# Nanobody mutations at the surface of an Smr domain

The site on this Smr domain-containing protein, from an Acidobacteriota bacterium, mixes small hydrophobic side chains and a tyrosine with glutamines and charges of both signs. A binder has to cover the nonpolar surface while replacing the hydrogen bonds to water that buried polar groups give up.

Target sequence: MKRDPGTTVKACIVCGNDIEDTEWQCPFCKSPQPSQATKGSFASPRKEQIRTVNLKEGLPVVEDALSSMRREISDARACRVKVLKLVHGYGSTGTGGKIKQAVQVELASMHLQGQIRMYVVGDDYAVSVAGQELRARYPELLRSRRQDFENRGITFVEL

Starting nanobody (VHH, 126 residues): QVQLQESGGGLVQAGGSLTLSCAVSGLTVIILTMGWFRQAPGKEREFVAAIRTIEGRTYYTDSVKGRFTISRDNAKNTVFLQMNSLKPEDTAVYYCAASKDLSLRSAEREDFYNYWGQGTQVTVSS

The two are predicted to dock like this:
């Protein structure tokens, strides 16, 4: 959804939901927000096994978010990244989260076609066998478990 | 508005089979998970089975594994529950439910589902 100029909203750096630009703490996931504009996508080292991509950066429309996801998957493969953490949000009322649904539809299709090894939605990540096995393969995922566990605004993709 | 209509319930003898159907209409959103729940007299409603509508992956509660099969017909926007080797303890009102979300871990919880049918009675006699 595109905002008018002067609108004071931003995407939470952890869960991706729309929040007021002045919020220092996300009302959805309770995560602290930076007081100065340091974009989360710039914090991810390019050659790590694990990369975070915020698909809500700049509050894109759904098709632009999907295009960004496809580019990031392609780049991650070229850089031999093993796991992508996609930040997409989920909406506060259950009727939002169009980016979340579109991302999940495309990931399900990619998985069925063998284009990704697996994906784990954030709702499943902490307690599912798939989430536990992913963390066993990549122990560095535990560094962010406080932000990741029960975070409905993210999805992990193993390439 | 999304509406769910169950059918196929009825009276059946123990050891028999029955197929429930859930027709989905009014699709204004994409439905990614369909589930079946049941509520026996005097009991809490409990999860039975779920299916991811795109991948077709299925998930079952332990008491029905090997006896019940959830499936879908995307052309008809219909989900089925094939119930074989029925037992008297399977007697319940069966509810179809639909969600916009993919989590099968959450598919056991009622609050995961956005839409519910009215239910259909299944009675298994001794």
């Amino acid at each position: 959804m595109k905002r008018d100029p002067g609108t004071t909203v931003k995407a939470c750096i952890v869960c991706g939901n729309d929040i007021e630009d002045t919020e220092w703490q996300c009302p959805f996931c309770k995560s602290p927000q930076p007081s100065q504009a340091t974009k989360g996508s710039f914090a991810s080292p390019r050659k790590e096994q694990i990369r975070t991509v915020n698909l809500k950066e700049g509050l894109p429309v759904v098709e632009d978010a999907l295009s960004s996801m496809r580019r990031e998957i392609s780049d991650a493969r070229a850089c031999r990244v093993k796991v992508l953490k996609l930040v997409h949000g989920y909406g506060s009322t259950g009727t939002g989260g169009k980016i979340k649904q579109a991302v999940q539809v495309e990931l399900a299709s990619m998985h069925l076609q063998g284009q990704i090894r697996m994906y784990v939605v954030g709702d499943d990540y902490a307690v599912s066998v798939a989430g536990q096995e992913l963390r066993a393969r990549y122990p560095e995922l535990l560094r962010s478990r406080r932000q990741d566990f029960e975070n409905r605004g993210i999805t992990f993709v193993e390439l | 508005q999304v509406q769910l209509q169950e059918s196929g319930g009825g009276l059946v003898q123990a050891g028999g089979s029955l197929t429930l159907s859930c027709a989905v209409s009014g699709l204004t959103v994409i439905i990614l998970t369909m589930g079946w729940f049941r509520q026996a007299p005097g009991k809490e409603r409990e999860f039975v089975a779920a299916i991811r509508t795109i991948e077709g992956r299925t998930y079952y509660t332990d008491s029905v594994k090997g006896r019940f099969t959830i499936s879908r017909d995307n052309a008809k926007n219909t989900v089925f529950l094939q119930m074989n080797s029925l037992k008297p303890e399977d007697t319940a009102v069966y509810y179809c439910a639909a969600s916009k979300d993919l989590s099968l871990r959450s598919a056991e919880r009622e609050d995961f589902y956005n839409y519910w049918g009215q239910g259909t009675q299944v009675t298994v006699s001794s």

Every structure and every effect on binding described here is computed, not measured. Residues are numbered sequentially along each chain, without an antibody numbering scheme. Each variant is made from, and compared with, the best design so far, called the incumbent. The first incumbent is the starting nanobody, which has no reliable placement on the target.

## 1. Leu32→Ser

Leu32→Ser, in the binder's CDR1 loop, is disfavored by the calculation. A hydrophobic side chain gives way to a small polar one, but neither design docks convincingly, so contacts cannot explain the difference.

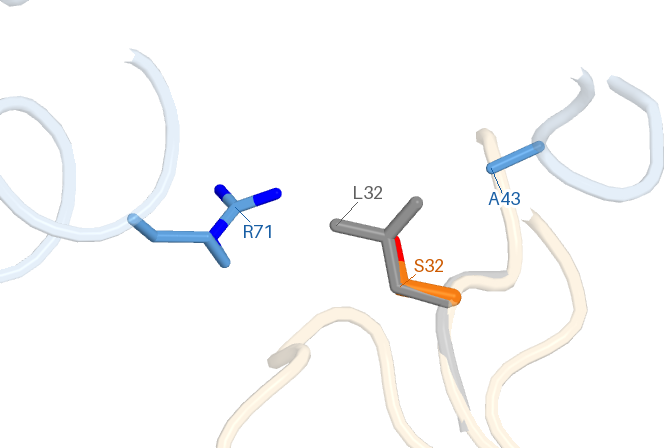
Leu32→Ser near target Ala43 and Arg71, with the old binder laid onto the new pose; in close-ups the old side chain is gray, the new one orange and target residues blue. Here and below, any dashes link polar atoms that lie close in one sampled model; only those that persist from model to model count as bonds in the text.

## 2. Leu32→Ile/Ser103→Pro

With Leu32→Ile/Ser103→Pro, in CDR1 and CDR3, predicted binding is reduced. Isoleucine moves a branch closer to the backbone, while proline removes a hydroxyl and a backbone NH. The pose stays uncertain, and neither mutation can be singled out.

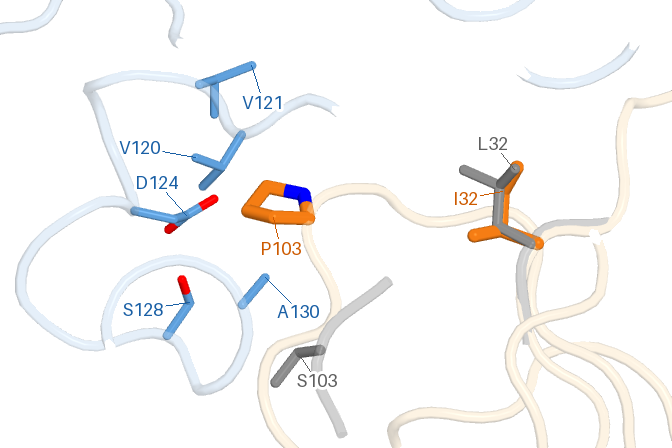
Leu32→Ile/Ser103→Pro with target Val120, Val121, Asp124, Ser128 and Ala130, the old binder laid onto the new pose.

## 3. Leu104→Ile

Leu104→Ile in CDR3 improves predicted binding and gives a new incumbent. The nanobody now has a defined pose, in which the backbone of its Ile104 hydrogen-bonds to target Asp124. Since the two residues are isomers and the contact uses the main chain, the benefit may be conformational: branching at the β-carbon could hold the loop in a shape that presents its backbone to the aspartate.

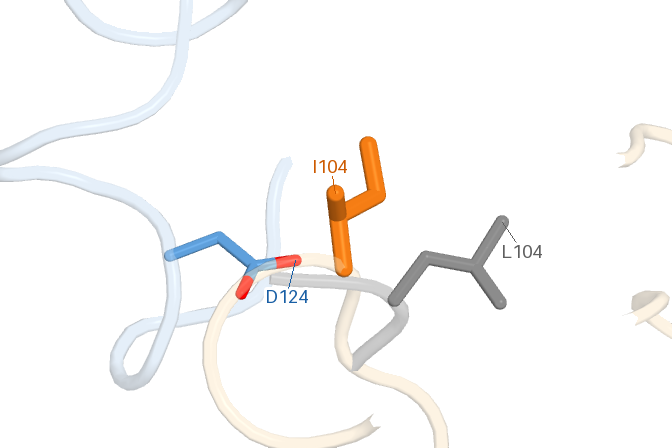
Leu104→Ile beside target Asp124.

## 4. Asp101→Gln

The CDR3 mutation Asp101→Gln is strongly disfavored. In the incumbent, Asp101 forms a salt bridge with target Lys100 and a hydrogen bond to target Gln104, although it lies near the like charge of target Asp123. With neutral glutamine, the binder can no longer be placed reliably. Pairing with the lysine apparently matters more than relieving repulsion between the acids.

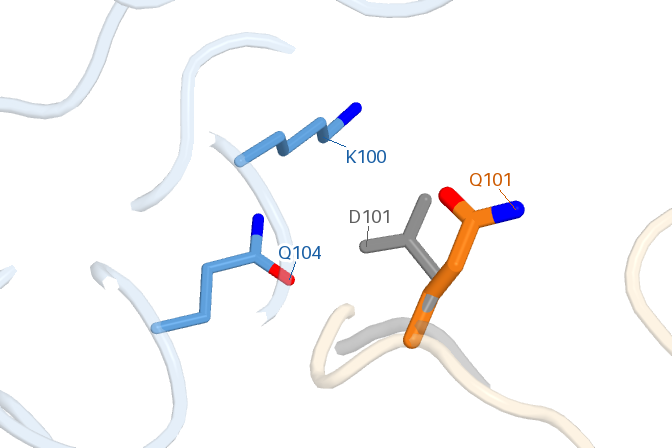
Asp101→Gln with target Lys100 and Gln104, the variant laid onto the earlier design's pose.

## 5. Arg105→Val

The calculation favors Arg105→Val in CDR3, and the mutation is carried forward. Arginine makes a salt bridge with target Glu150, rests against target Val127 and bonds through its backbone to target Asp124. Valine gives up the salt bridge, keeps the other contacts and adds packing against Asp124. A compact, less flexible side chain seems to be worth more here than that ion pair.

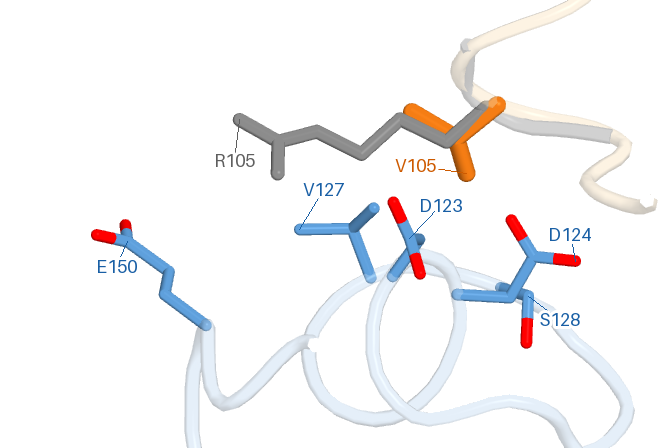
Arg105→Val among target Asp123, Asp124, Val127, Ser128 and Glu150.

## 6. Lys100→Ser

Lys100→Ser in the binder's CDR3 reduces predicted binding. Lysine and serine make the same backbone hydrogen bond to target Gln101, so the contacts leave the loss unexplained.

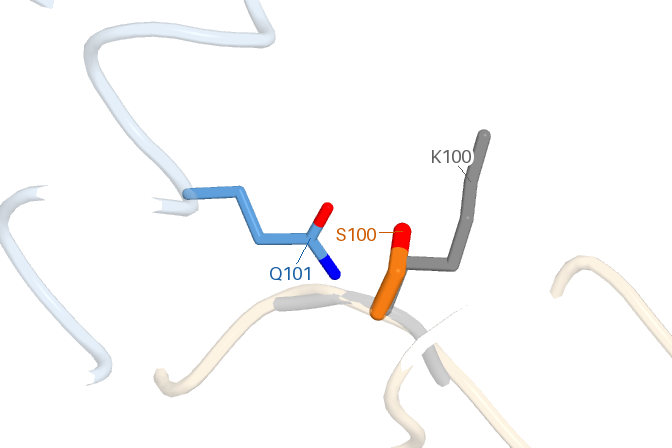
Binder Lys100→Ser next to target Gln101.

## 7. Lys100→Leu/Leu102→Ile

The CDR3 pair Lys100→Leu/Leu102→Ile is favored, and this variant becomes the incumbent. Binder residue 100 loses its backbone hydrogen bond and only grazes target Gln101 and Gln104. Binder Ile102 keeps leucine's packing against target Gln104 and Tyr119 and adds a backbone hydrogen bond to Gln104. Elsewhere, binder Leu32 comes to rest on target Gln101. A β-branched residue may again help position the main chain, but the two mutations cannot be credited separately.

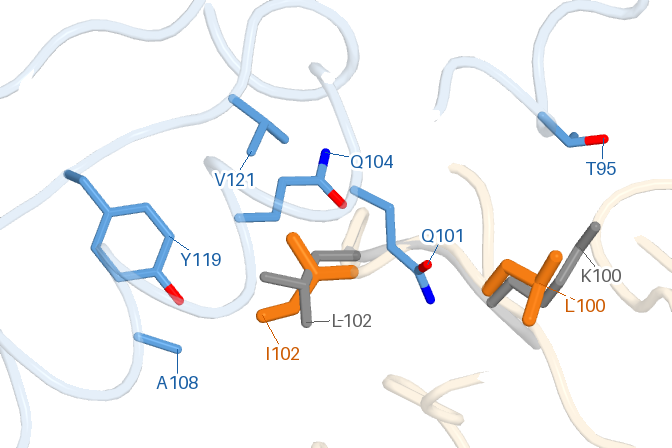
Lys100→Leu/Leu102→Ile with target residues including Gln101, Gln104, Tyr119 and Val121.

## 8. Ile104→Phe/Val105→Arg

Ile104→Phe/Val105→Arg sharply reduces predicted binding. Both incumbent residues bond through their backbones to target Asp124, and the valine also lies against target Asp124 and Val127. The variant has no dependable pose. Restoring arginine undoes an earlier gain, but arginine allows a defined pose alongside binder Ile104, so the bulky phenylalanine probably contributes too.

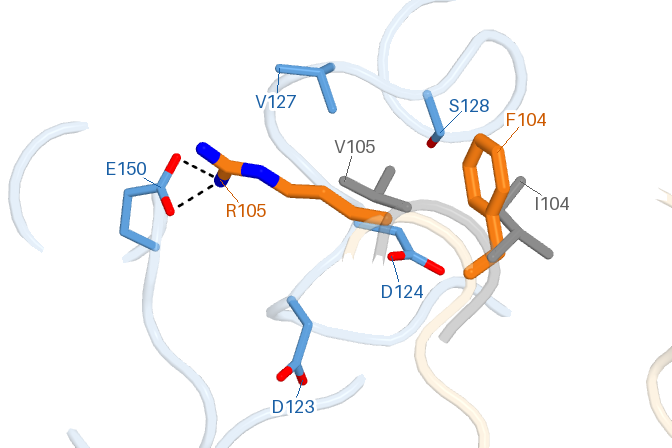
Ile104→Phe/Val105→Arg with target Asp123, Asp124, Val127, Ser128 and Glu150.

## 9. Arg52→Asn/Ser103→Lys

Arg52→Asn/Ser103→Lys, spanning CDR2 and CDR3, is heavily disfavored by the calculation. Binder Arg52 has only glancing contact with target Tyr119 and Asp124, whereas binder Ser103 sits against target Asp123 and hydrogen-bonds to Asp124. After mutation the placement becomes uncertain. Losing the closely engaged serine is the likelier cause, though the pair does not isolate it.

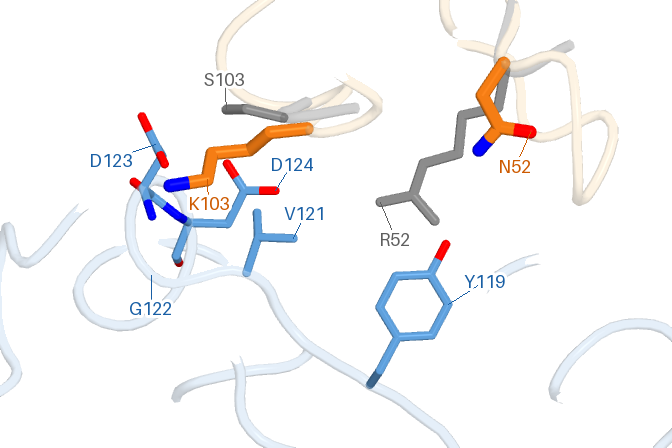
Arg52→Asn/Ser103→Lys near target Tyr119, Asp123 and Asp124, the variant laid onto the earlier design's pose.

## 10. Ser106→Arg

With Ser106→Arg in CDR3, predicted binding is improved, and the arginine is retained. Serine scarcely reaches target Asp123 and Asp124, while the longer side chain packs against Asp123. That contact, together with a positive charge near the acidic pair, plausibly outweighs the approach to the like charge of target Arg152.

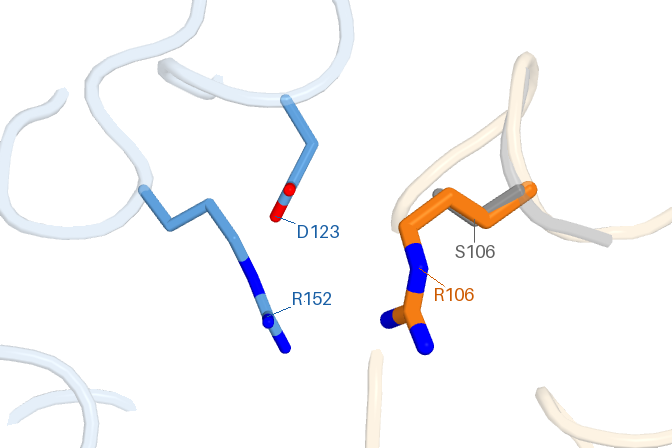
Ser106→Arg with target Asp123 and Arg152.

## 11. Arg52→Leu/Asp101→Glu

Arg52→Leu/Asp101→Glu is favored by the calculation, and both mutations pass into the incumbent. Binder Arg52 by this stage forms a salt bridge with target Asp124, whereas leucine makes no lasting target contact. Binder Glu101 keeps the salt bridge to target Lys100 and stays near target Asp123, but loses the hydrogen bond to target Gln104.

Other contacts shift as well. Binder Ile102 gains packing on target Val121, and binder Arg106 forms a salt bridge with Asp123 while nearing target Lys100. Binder Leu32 leaves target Gln101. The gain may reflect a reseating of CDR3, for which either mutation could be responsible.

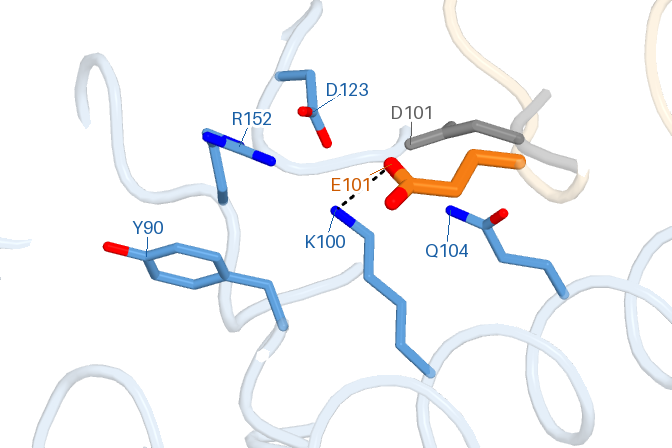
Asp101→Glu with target Tyr90, Lys100, Gln104, Asp123 and Arg152.

## 12. Ile54→Tyr/Ile104→Arg

For Ile54→Tyr/Ile104→Arg, in CDR2 and CDR3, predicted binding is greatly reduced. Tyrosine covers target Val105 and Ala108 as isoleucine does, and arginine preserves the backbone bond to target Asp124. The contacts therefore do not account for the drop. Both mutations replace a β-branched residue with a larger, more polar one, and either could be at fault.

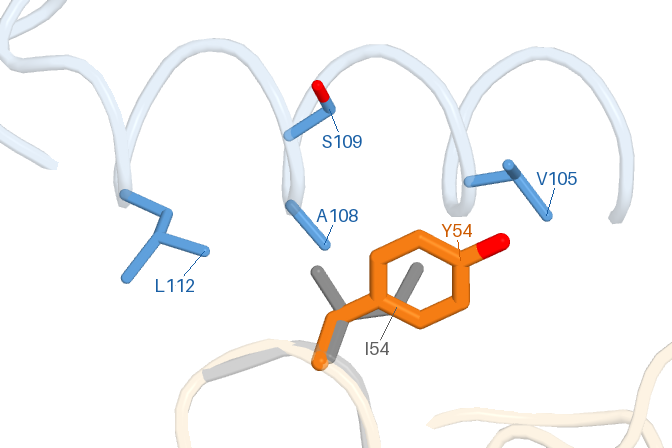
Ile54→Tyr with target Val105, Ala108, Ser109 and Leu112.

## 13. Arg57→Gln

Arg57→Gln in CDR2 leaves predicted binding essentially unchanged, and the incumbent stands. Arginine only brushes target Tyr119, and glutamine has no persistent contact, consistent with a peripheral position whose charge contributes little.

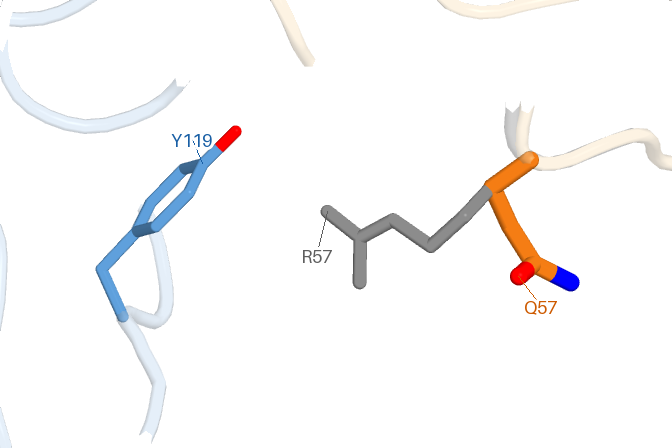
Arg57→Gln near target Tyr119.

## 14. Ile104→Val

Ile104→Val is neither clearly favored nor disfavored, so isoleucine stays. The backbone hydrogen bond to target Asp124 persists. Valine is one carbon smaller but also β-branched, which supports the inference that branching matters here. Leucine, phenylalanine and arginine all lack that branch and occur in less favored designs, although the last two come with a second mutation.

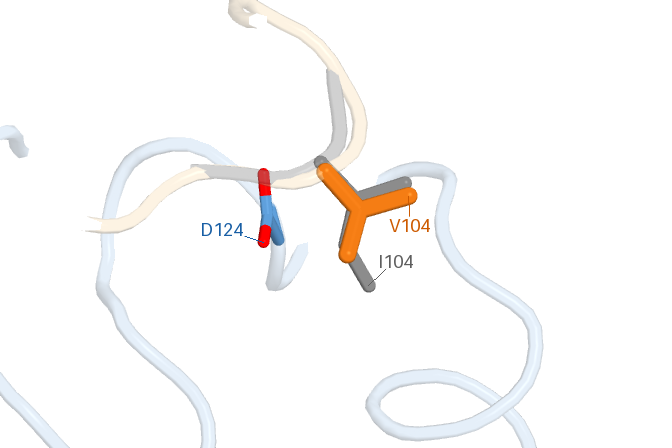
Ile104→Val beside target Asp124.

## 15. Glu55→Asp

Glu55→Asp in CDR2 is disfavored. Glutamate lies against target Ala108 and Tyr119 and hydrogen-bonds to both target His111 and Tyr119. Aspartate keeps the Tyr119 bond, loses the one to His111 and packs on target Leu112 instead. New contacts from binder Leu32 to target Gln101 and binder Arg57 to Tyr119 do not compensate. With charge conserved, glutamate's extra reach is the likely advantage.

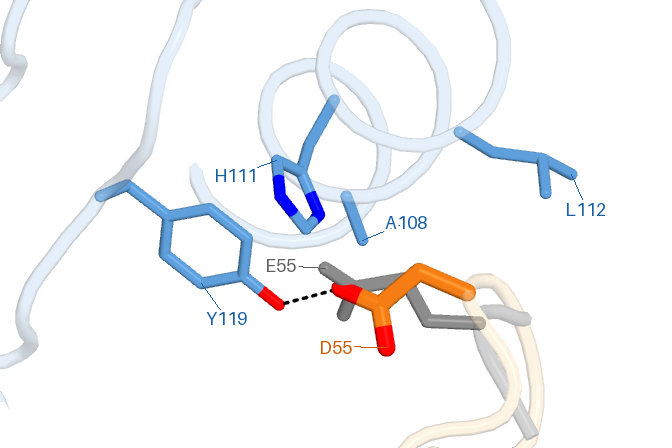
Glu55→Asp with target Ala108, His111, Leu112 and Tyr119.

## 16. Ser103→Arg

Ser103→Arg in CDR3 causes a large reduction in predicted binding. Arginine gains a salt bridge with target Asp123, but loses serine's hydrogen bond to target Asp124 and approaches the positive charges of target Lys100 and Arg152. Binder Arg106 loses its hold on Asp123 and pairs with target Glu150, while binder Val105 picks up target Ser128. The new ion pair thus seems to displace an existing one. Together with the lysine-containing variant, this suggests that the position suits a small hydrogen-bonding residue better than a long cation.

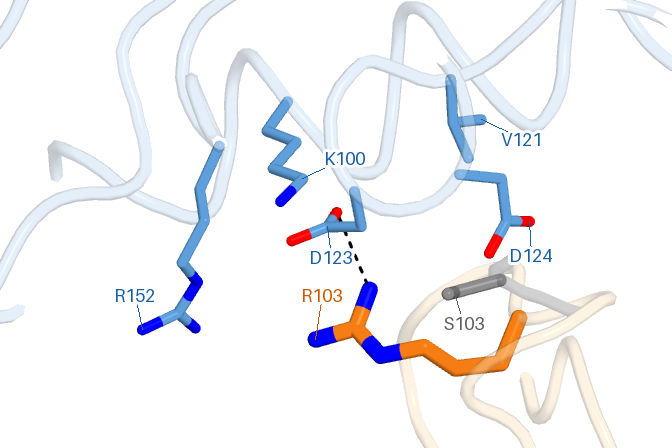
Ser103→Arg among target Lys100, Val121, Asp123, Asp124 and Arg152.

## 17. Leu32→Pro

After Leu32→Pro in CDR1, predicted binding is about the same, and the incumbent is kept. Proline preserves the packing against target Val105. Binder Ile30 and Leu100, which both bond through their backbones to target Gln101 in the incumbent, lose those bonds, and Leu100 packs against the glutamine instead. This part of the interface appears to tolerate some rearrangement.

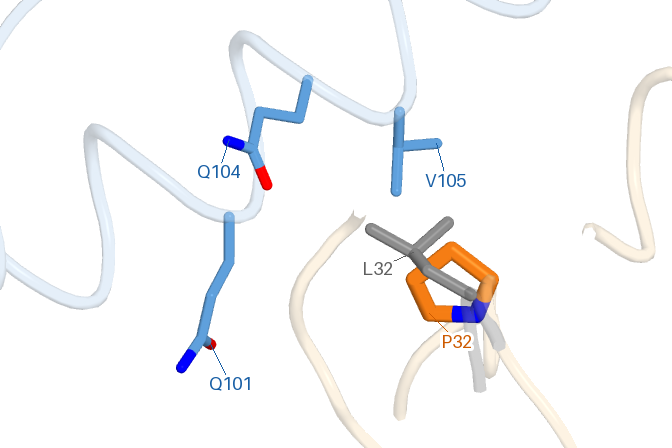
Leu32→Pro with target Gln101, Gln104 and Val105.

## The resulting design and what the target wants

The best design overall is variant 11, which carries Arg52→Leu/Lys100→Leu/Asp101→Glu/Leu102→Ile/Leu104→Ile/Arg105→Val/Ser106→Arg. Its predicted binding is greatly improved over the start, and its interface is modelled with confidence.

Final sequence: QVQLQESGGGLVQAGGSLTLSCAVSGLTVIILTMGWFRQAPGKEREFVAAILTIEGRTYYTDSVKGRFTISRDNAKNTVFLQMNSLKPEDTAVYYCAASLEISIVRAEREDFYNYWGQGTQVTVSS

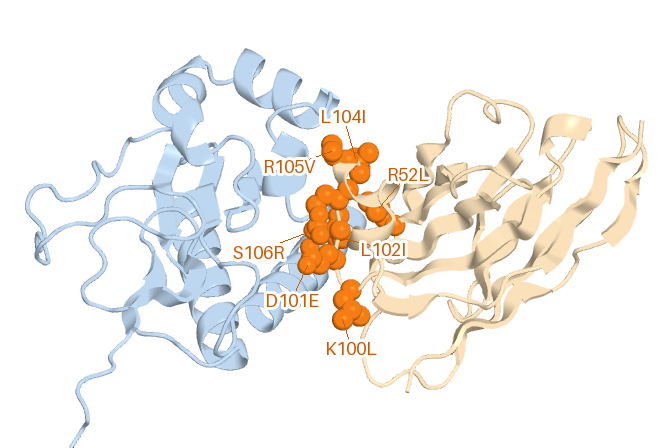
The whole final complex, with the target pale blue, the binder pale orange and side chains that differ from the start as orange spheres.

The predictions favor an interface carried mainly by binder residues 101 to 106 of CDR3. Position 101 calls for an acid to pair with target Lys100, and position 103 for a small polar residue, serine, that hydrogen-bonds to target Asp124. Compact β-branched residues suit positions 104 (isoleucine or valine) and 105 (valine), whose backbones engage the same aspartate. Isoleucine at 102 fits against target Gln104, Tyr119 and Val121, although its benefit is not isolated. Arginine at 106 is favored and reaches target Asp123.

Outside CDR3, the predictions favor glutamate at binder position 55, long enough to bridge target His111 and Tyr119. Hydrophobic residues at binder positions 30, 32 and 54 cover the target helix around Val105 and Ala108, while position 32 tolerates proline and position 57 glutamine.

The calculation argues against neutralizing binder position 101, shortening 55, placing serine at 100 or putting a long cation at 103. Less certainly, because the mutations come in pairs, it also argues against bulky replacements at 54 and 104. A salt bridge alone is a poor guide on this surface of mixed charge: two favored variants give one up, and a strongly disfavored one forms new ones.